# Side-chain swaps in an antibody Fv designed against an Acinetobacter transposase

The target was a transposase from Acinetobacter, possibly a single domain of it.

Target sequence: MSKRHILKEVNAKSMCGMEIVVEQIFENTLEKNLTSAEIEQNWLPLSKIVISDKVINLDQDNTFAHPRTGKVFKVLNS

Starting Fv, numbered sequentially along each chain: VH: EVQLVQSGAEVKKPGESLKISCKGSGYKFNEPRDGWVRQMPGKGLEWMGIIDLSDSDTRYSPSFQGQVTISADKSISTAYLQWSSLKASDTAMYYCARTRNTGRTLNFWGQGTLVTVSS VL: DIQMTQSPSSLSASVGDRVTITCRASQSIDNKVNWYQQKPGKAPKLLIYAASILQSGVPSRFSGSGSGTDFTLTISSLQPEDFATYYCQQFYSLPLTFGQGTKVEVK

All structures and binding effects were computed with a model rather than measured.

## Light-chain Ile53→Tyr

Light-chain Ile53, in CDR-L2, lay against target His5, Ile6 and Leu7. Swapping it for tyrosine gave a predicted gain, and the mutant became the running best. The ring kept target His5 and Leu7 and exchanged Ile6 for Ile25, probably covering this largely hydrophobic strand surface better. Elsewhere, heavy-chain Thr102 met target Arg68, and heavy-chain Phe29 left target Glu9.

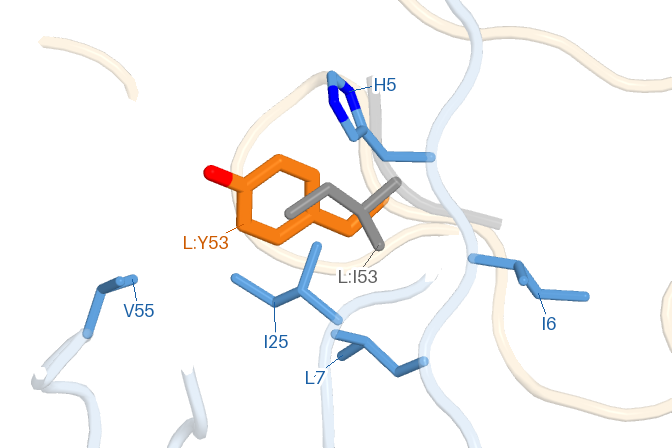
Light-chain Ile53→Tyr, with the old side chain gray, the new one orange and target His5, Ile6, Leu7 and Ile25 blue. Dashes in these pictures mark polar contacts in a single prediction; the description keeps to bonds found in a majority of the models.

## Heavy-chain Gly103→Met and light-chain Tyr53→Phe

Heavy-chain Gly103, in CDR-H3, grazed target Ser52 and Asp53, while light-chain Tyr53 covered target His5, Leu7 and Ile25. The double mutant ranked far worse than the running best. No reliable complex emerged. Methionine may have crowded the loop, or the tyrosine hydroxyl may have mattered, but the effects could not be separated.

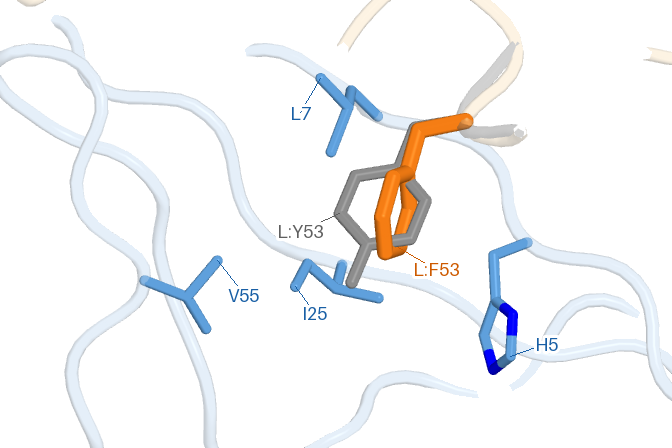
Light-chain Tyr53→Phe, overlaid on the earlier pose beside target His5, Leu7 and Ile25.

## Heavy-chain Glu31→Trp

Heavy-chain Glu31, in CDR-H1, formed a salt bridge with target Arg68. Tryptophan here was predicted to be highly damaging. The mutant could not be placed with confidence, so poor accommodation of the bulky indole was only a possible explanation.

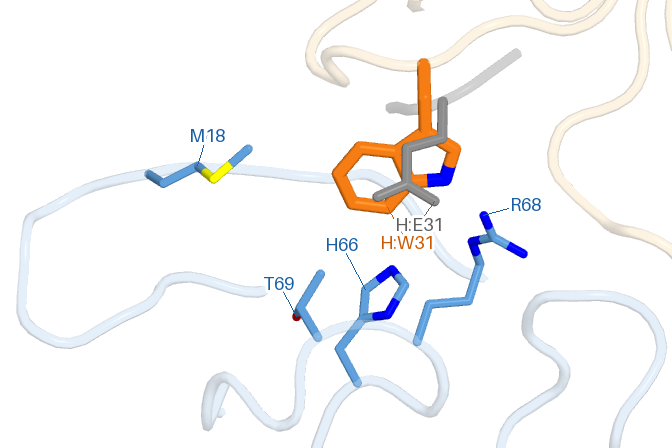
Heavy-chain Glu31→Trp, overlaid on the earlier pose near target Met18, His66 and Arg68.

## Light-chain Ser56→Leu

Light-chain Ser56, in CDR-L2, shared a backbone hydrogen bond with target Leu7. Predicted binding was much weaker with leucine. The binding geometry became uncertain; a larger, nonpolar side chain may have hindered the close approach that backbone pairing requires.

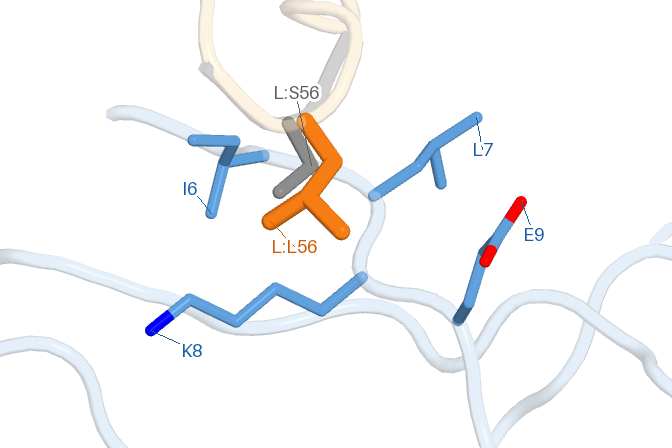
Light-chain Ser56→Leu, superimposed on the earlier pose beside target Ile6, Leu7, Lys8 and Glu9.

## Heavy-chain Asn30→Trp

Heavy-chain Asn30, in CDR-H1, hydrogen-bonded to target His66. The tryptophan mutant ranked about level with the running best and was not kept. Its ring rested on target Met18, Ile20 and Phe73, so hydrophobic contact may have roughly offset the lost polar bond.

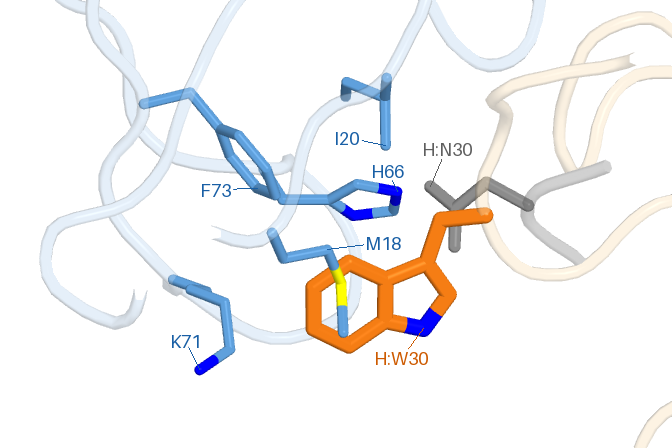
Heavy-chain Asn30→Trp among target Met18, Ile20, His66 and Phe73.

## Heavy-chain Asn101→Gln

In CDR-H3, heavy-chain Asn101 hydrogen-bonded to the backbone of target Val21 and touched target Ile51. Glutamine was predicted to be tolerated, leaving the running best unchanged. Both interactions persisted, suggesting that the site accepted an amide of either length.

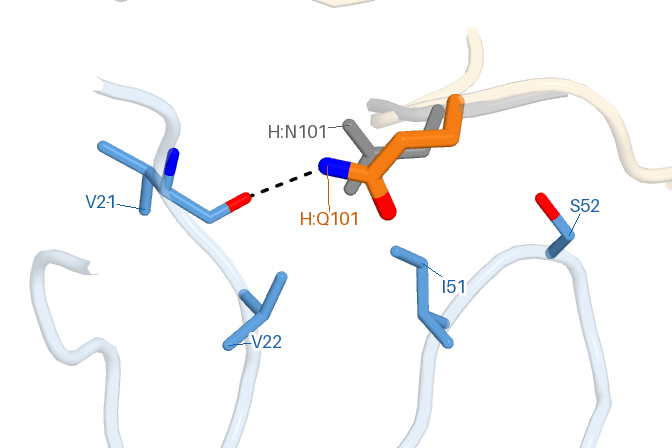
Heavy-chain Asn101→Gln beside target Val21 and Ile51.

## Light-chain Tyr49→Trp

Light-chain Tyr49, a framework residue, contacted target Leu7, Val50 and Asp53. Tryptophan produced a large predicted gain and was carried forward. It retained those neighbors, reached target Val55 and hydrogen-bonded to target Asp53, which also gained a backbone hydrogen bond from heavy-chain Thr105. The indole probably suited this site by pairing a broad nonpolar face with a hydrogen-bond donor.

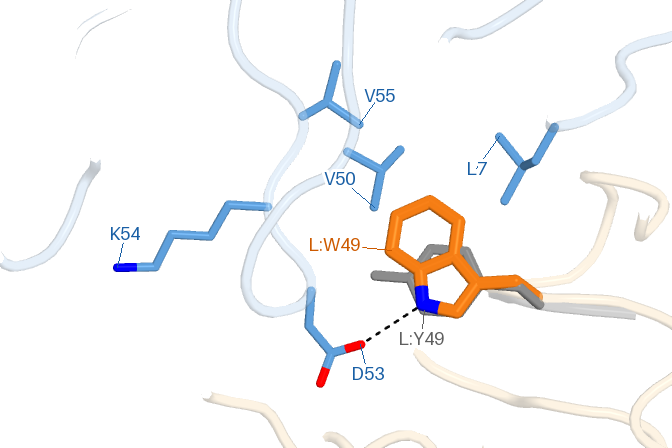
Light-chain Tyr49→Trp with target Leu7, Val50, Asp53 and Val55.

## Heavy-chain Thr102→Gln

Heavy-chain Thr102, in CDR-H3, made a backbone hydrogen bond to target Ser52 and leaned on target Arg68. The predicted effect of glutamine was neutral, and threonine stayed. Glutamine still lay against Arg68 and hydrogen-bonded to it instead of Ser52, apparently an even trade.

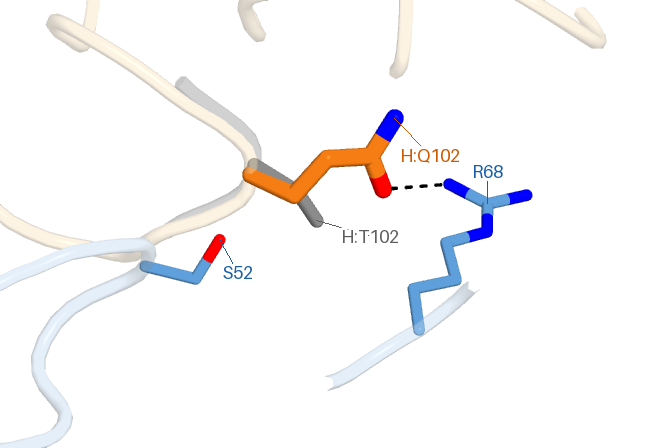
Heavy-chain Thr102→Gln near target Ser52 and Arg68.

## Heavy-chain Lys28→Leu

Heavy-chain Lys28, in CDR-H1, formed a salt bridge with target Glu19 and a backbone hydrogen bond with target Val21. The swap left predicted binding about the same and was not adopted. Leucine made no lasting target contact, but heavy-chain Tyr27 settled against target Val21, perhaps compensating.

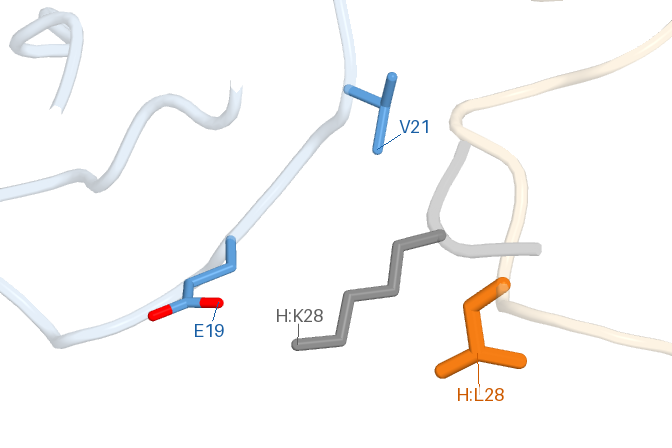
Heavy-chain Lys28→Leu near target Glu19 and Val21.

## Light-chain Tyr53→Ile

This swap returned light-chain Tyr53, which touched target His5, Leu7 and Ile25, to the starting residue. The predicted loss against the running best was large. Isoleucine regained target Ile6 but missed Ile25, and heavy-chain Thr102 lost its packing against target Arg68. Reaching Ile25 therefore seemed to matter with light-chain Trp49 present as well.

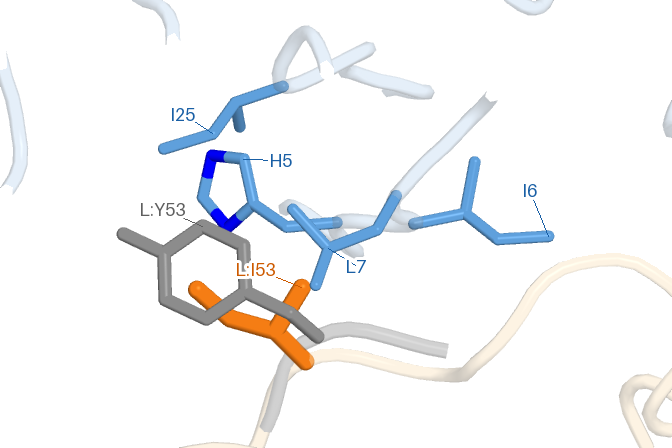
Light-chain Tyr53→Ile with target His5, Ile6, Leu7 and Ile25.

## Heavy-chain Phe29→Ile and light-chain Tyr53→Gln

Heavy-chain Phe29, in CDR-H1, rested on target Val21, and light-chain Tyr53 on target His5, Leu7 and Ile25. Replacing both had a strongly negative predicted effect. No dependable pose was obtained. Loss of aromatic surface was a plausible cause, although neither swap could be blamed individually.

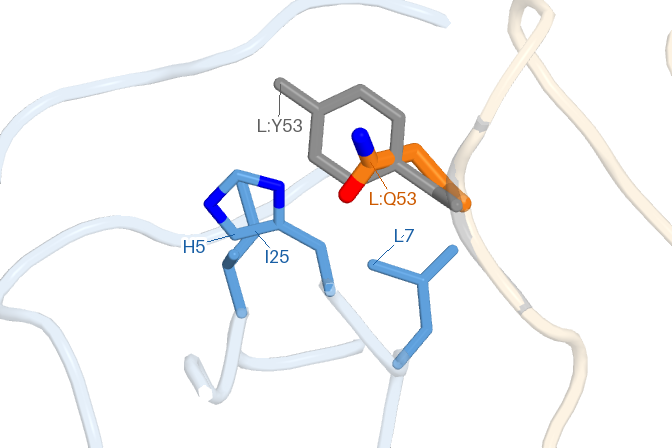
Light-chain Tyr53→Gln, overlaid on the earlier pose beside target His5, Leu7 and Ile25.

## Heavy-chain Asn107→Lys and light-chain Leu54→Phe

Heavy-chain Asn107, in CDR-H3, had no persistent target contact. Light-chain Leu54, in CDR-L2, touched target Ile6 and paired its backbone with target His5 and Leu7. The double mutant ranked better and became the running best.

The lysine formed salt bridges with target Glu9 and Glu23, while the phenylalanine kept the backbone pairing and lay against target Arg4 instead of Ile6. Heavy-chain Lys28 gained packing with target Glu19, and heavy-chain Phe29 gained contact with target Met18 and a backbone bond to Glu19. Heavy-chain Glu31 lost its bridge to target Arg68, and heavy-chain Arg100 its packing against target Glu9 and Glu23. Charge complementarity may have contributed, but neither swap was tested alone.

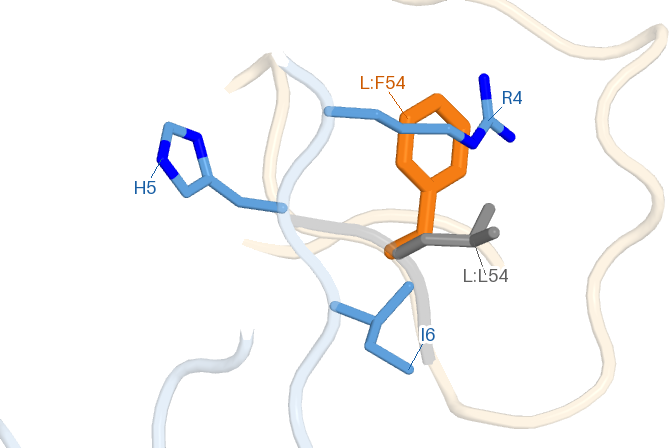
Light-chain Leu54→Phe beside target Arg4, His5 and Ile6.

## Heavy-chain Asp52→Thr and light-chain Tyr53→Trp

Heavy-chain Asp52, in CDR-H2, formed a salt bridge with target Arg68, and light-chain Tyr53 still covered target His5, Leu7 and Ile25. Predicted binding was weaker after the swaps, and both were dropped.

Threonine made no steady contact, and heavy-chain Asp55 also lost its bridge to target Arg68. Tryptophan kept target His5 and Ile25 but traded Leu7 for Val55. Either loss could have outweighed a restored bridge from heavy-chain Glu31 to target Arg68 and a new hydrogen bond from heavy-chain Lys28 to target Asn11.

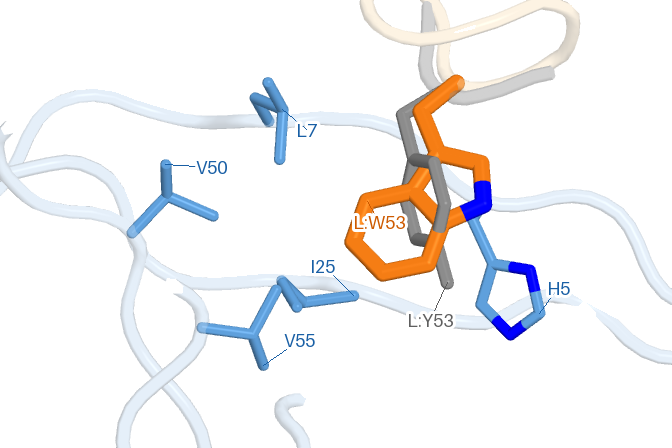
Light-chain Tyr53→Trp with target His5, Leu7, Ile25 and Val55.

## Heavy-chain Ser54→Glu

Heavy-chain Ser54, in CDR-H2, hydrogen-bonded to target Arg68. Glutamate brought neither a predicted gain nor a loss and was not retained. Despite its charge, it only brushed the arginine. Heavy-chain Glu31 regained its bridge to that residue and heavy-chain Lys28 bonded to target Asn11, possibly balancing the change.

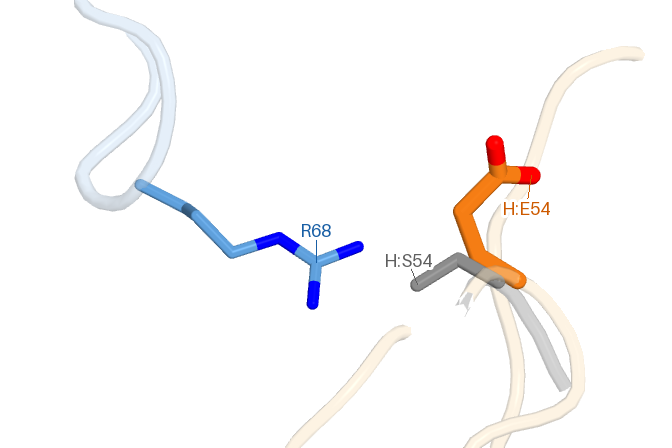
Heavy-chain Ser54→Glu near target Arg68.

## Light-chain Gln55→Leu

Light-chain Gln55, in CDR-L2, made only marginal contact with target Leu7 and Glu23. The mutant ranked alongside the running best without replacing it. Leucine was equally peripheral, which probably explained the indifference. Heavy-chain Lys28 gained a hydrogen bond to target Asn11, while heavy-chain Asp55 lost its bridge to target Arg68.

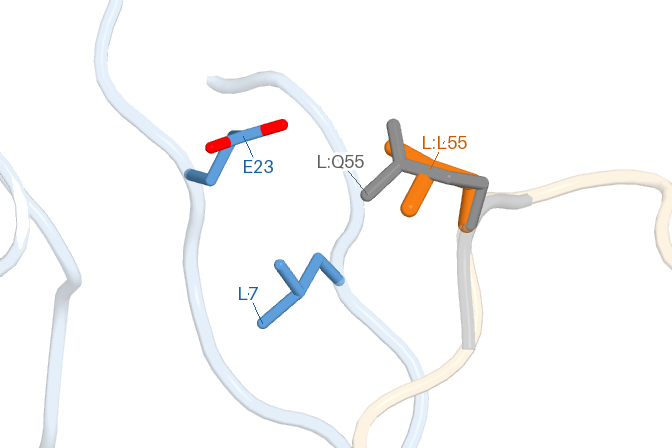
Light-chain Gln55→Leu near target Leu7 and Glu23.

## Heavy-chain Glu31→Thr and light-chain Phe91→Tyr

By this stage heavy-chain Glu31 only grazed target Arg68, while light-chain Phe91, in CDR-L3, lay against target Asp53. The pair of swaps was predicted to be tolerated but was not carried forward. Each new residue repeated its predecessor's contact, suggesting that neither the removed charge nor the added hydroxyl mattered much.

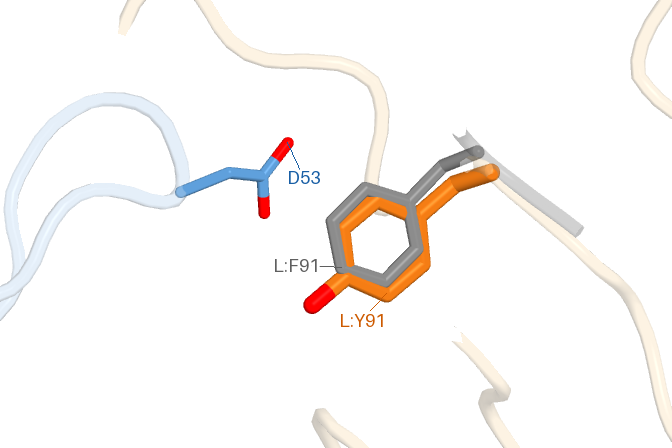
Light-chain Phe91→Tyr beside target Asp53.

## Heavy-chain Ser54→Trp

Heavy-chain Ser54, hydrogen-bonded to target Arg68, was swapped for tryptophan. Predicted binding was essentially unchanged, and serine stayed. The indole scarcely touched the arginine, implying, as with glutamate, that the hydrogen bond was dispensable.

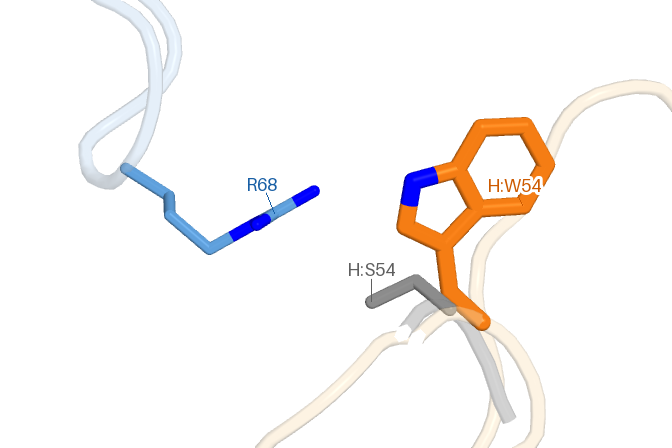
Heavy-chain Ser54→Trp near target Arg68.

## The combined swaps and what the predictions favored

The overall best design carried light-chain Tyr49→Trp, Ile53→Tyr and Leu54→Phe with heavy-chain Asn107→Lys. It ranked far better than the start, and its interface was predicted with confidence.

Final Fv: VH: EVQLVQSGAEVKKPGESLKISCKGSGYKFNEPRDGWVRQMPGKGLEWMGIIDLSDSDTRYSPSFQGQVTISADKSISTAYLQWSSLKASDTAMYYCARTRNTGRTLKFWGQGTLVTVSS VL: DIQMTQSPSSLSASVGDRVTITCRASQSIDNKVNWYQQKPGKAPKLLIWAASYFQSGVPSRFSGSGSGTDFTLTISSLQPEDFATYYCQQFYSLPLTFGQGTKVEVK

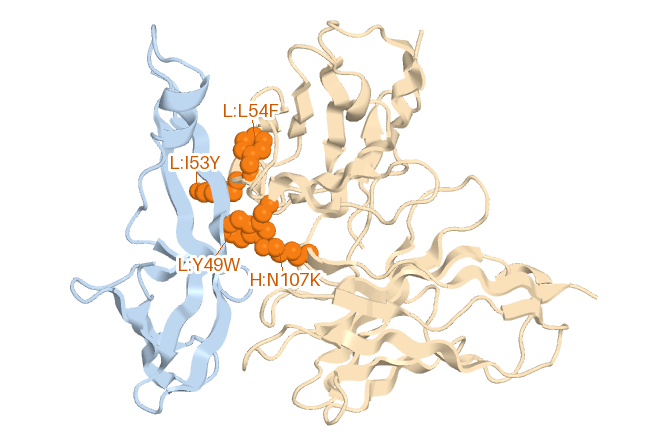
The final complex, with the target pale blue, the binder pale orange and side chains that differ from the start as orange spheres.

The predictions most clearly favored aromatic coverage of the hydrophobic surface formed by target Leu7, Ile25, Val50 and Val55. Tryptophan was preferred at light-chain position 49, where it also bonded to target Asp53. Tyrosine was preferred at light-chain position 53, where it spanned target Leu7 and Ile25. Heavy-chain Lys107, facing target Glu9 and Glu23, and light-chain Phe54, against target Arg4, were favored as a pair.

Around these positions, CDR-L2 paired its backbone with target His5 and Leu7, and CDR-H3 hydrogen-bonded to target Val21, Ser52 and Asp53, with either amide serving at heavy-chain position 101. Acidic heavy-chain Asp52 and Asp55 met target Arg68, although their individual value was untested. The swaps tried at heavy-chain positions 28, 30, 54 and 102 and light-chain position 55 made little predicted difference.

The predictions argued against tryptophan at heavy-chain position 31, leucine in place of the small light-chain Ser56, and isoleucine at light-chain position 53. Every other replacement of light-chain Tyr53 also ranked worse, but each accompanied a swap of heavy-chain Gly103, Phe29 or Asp52, so the predictions favored keeping those residues along with the tyrosine.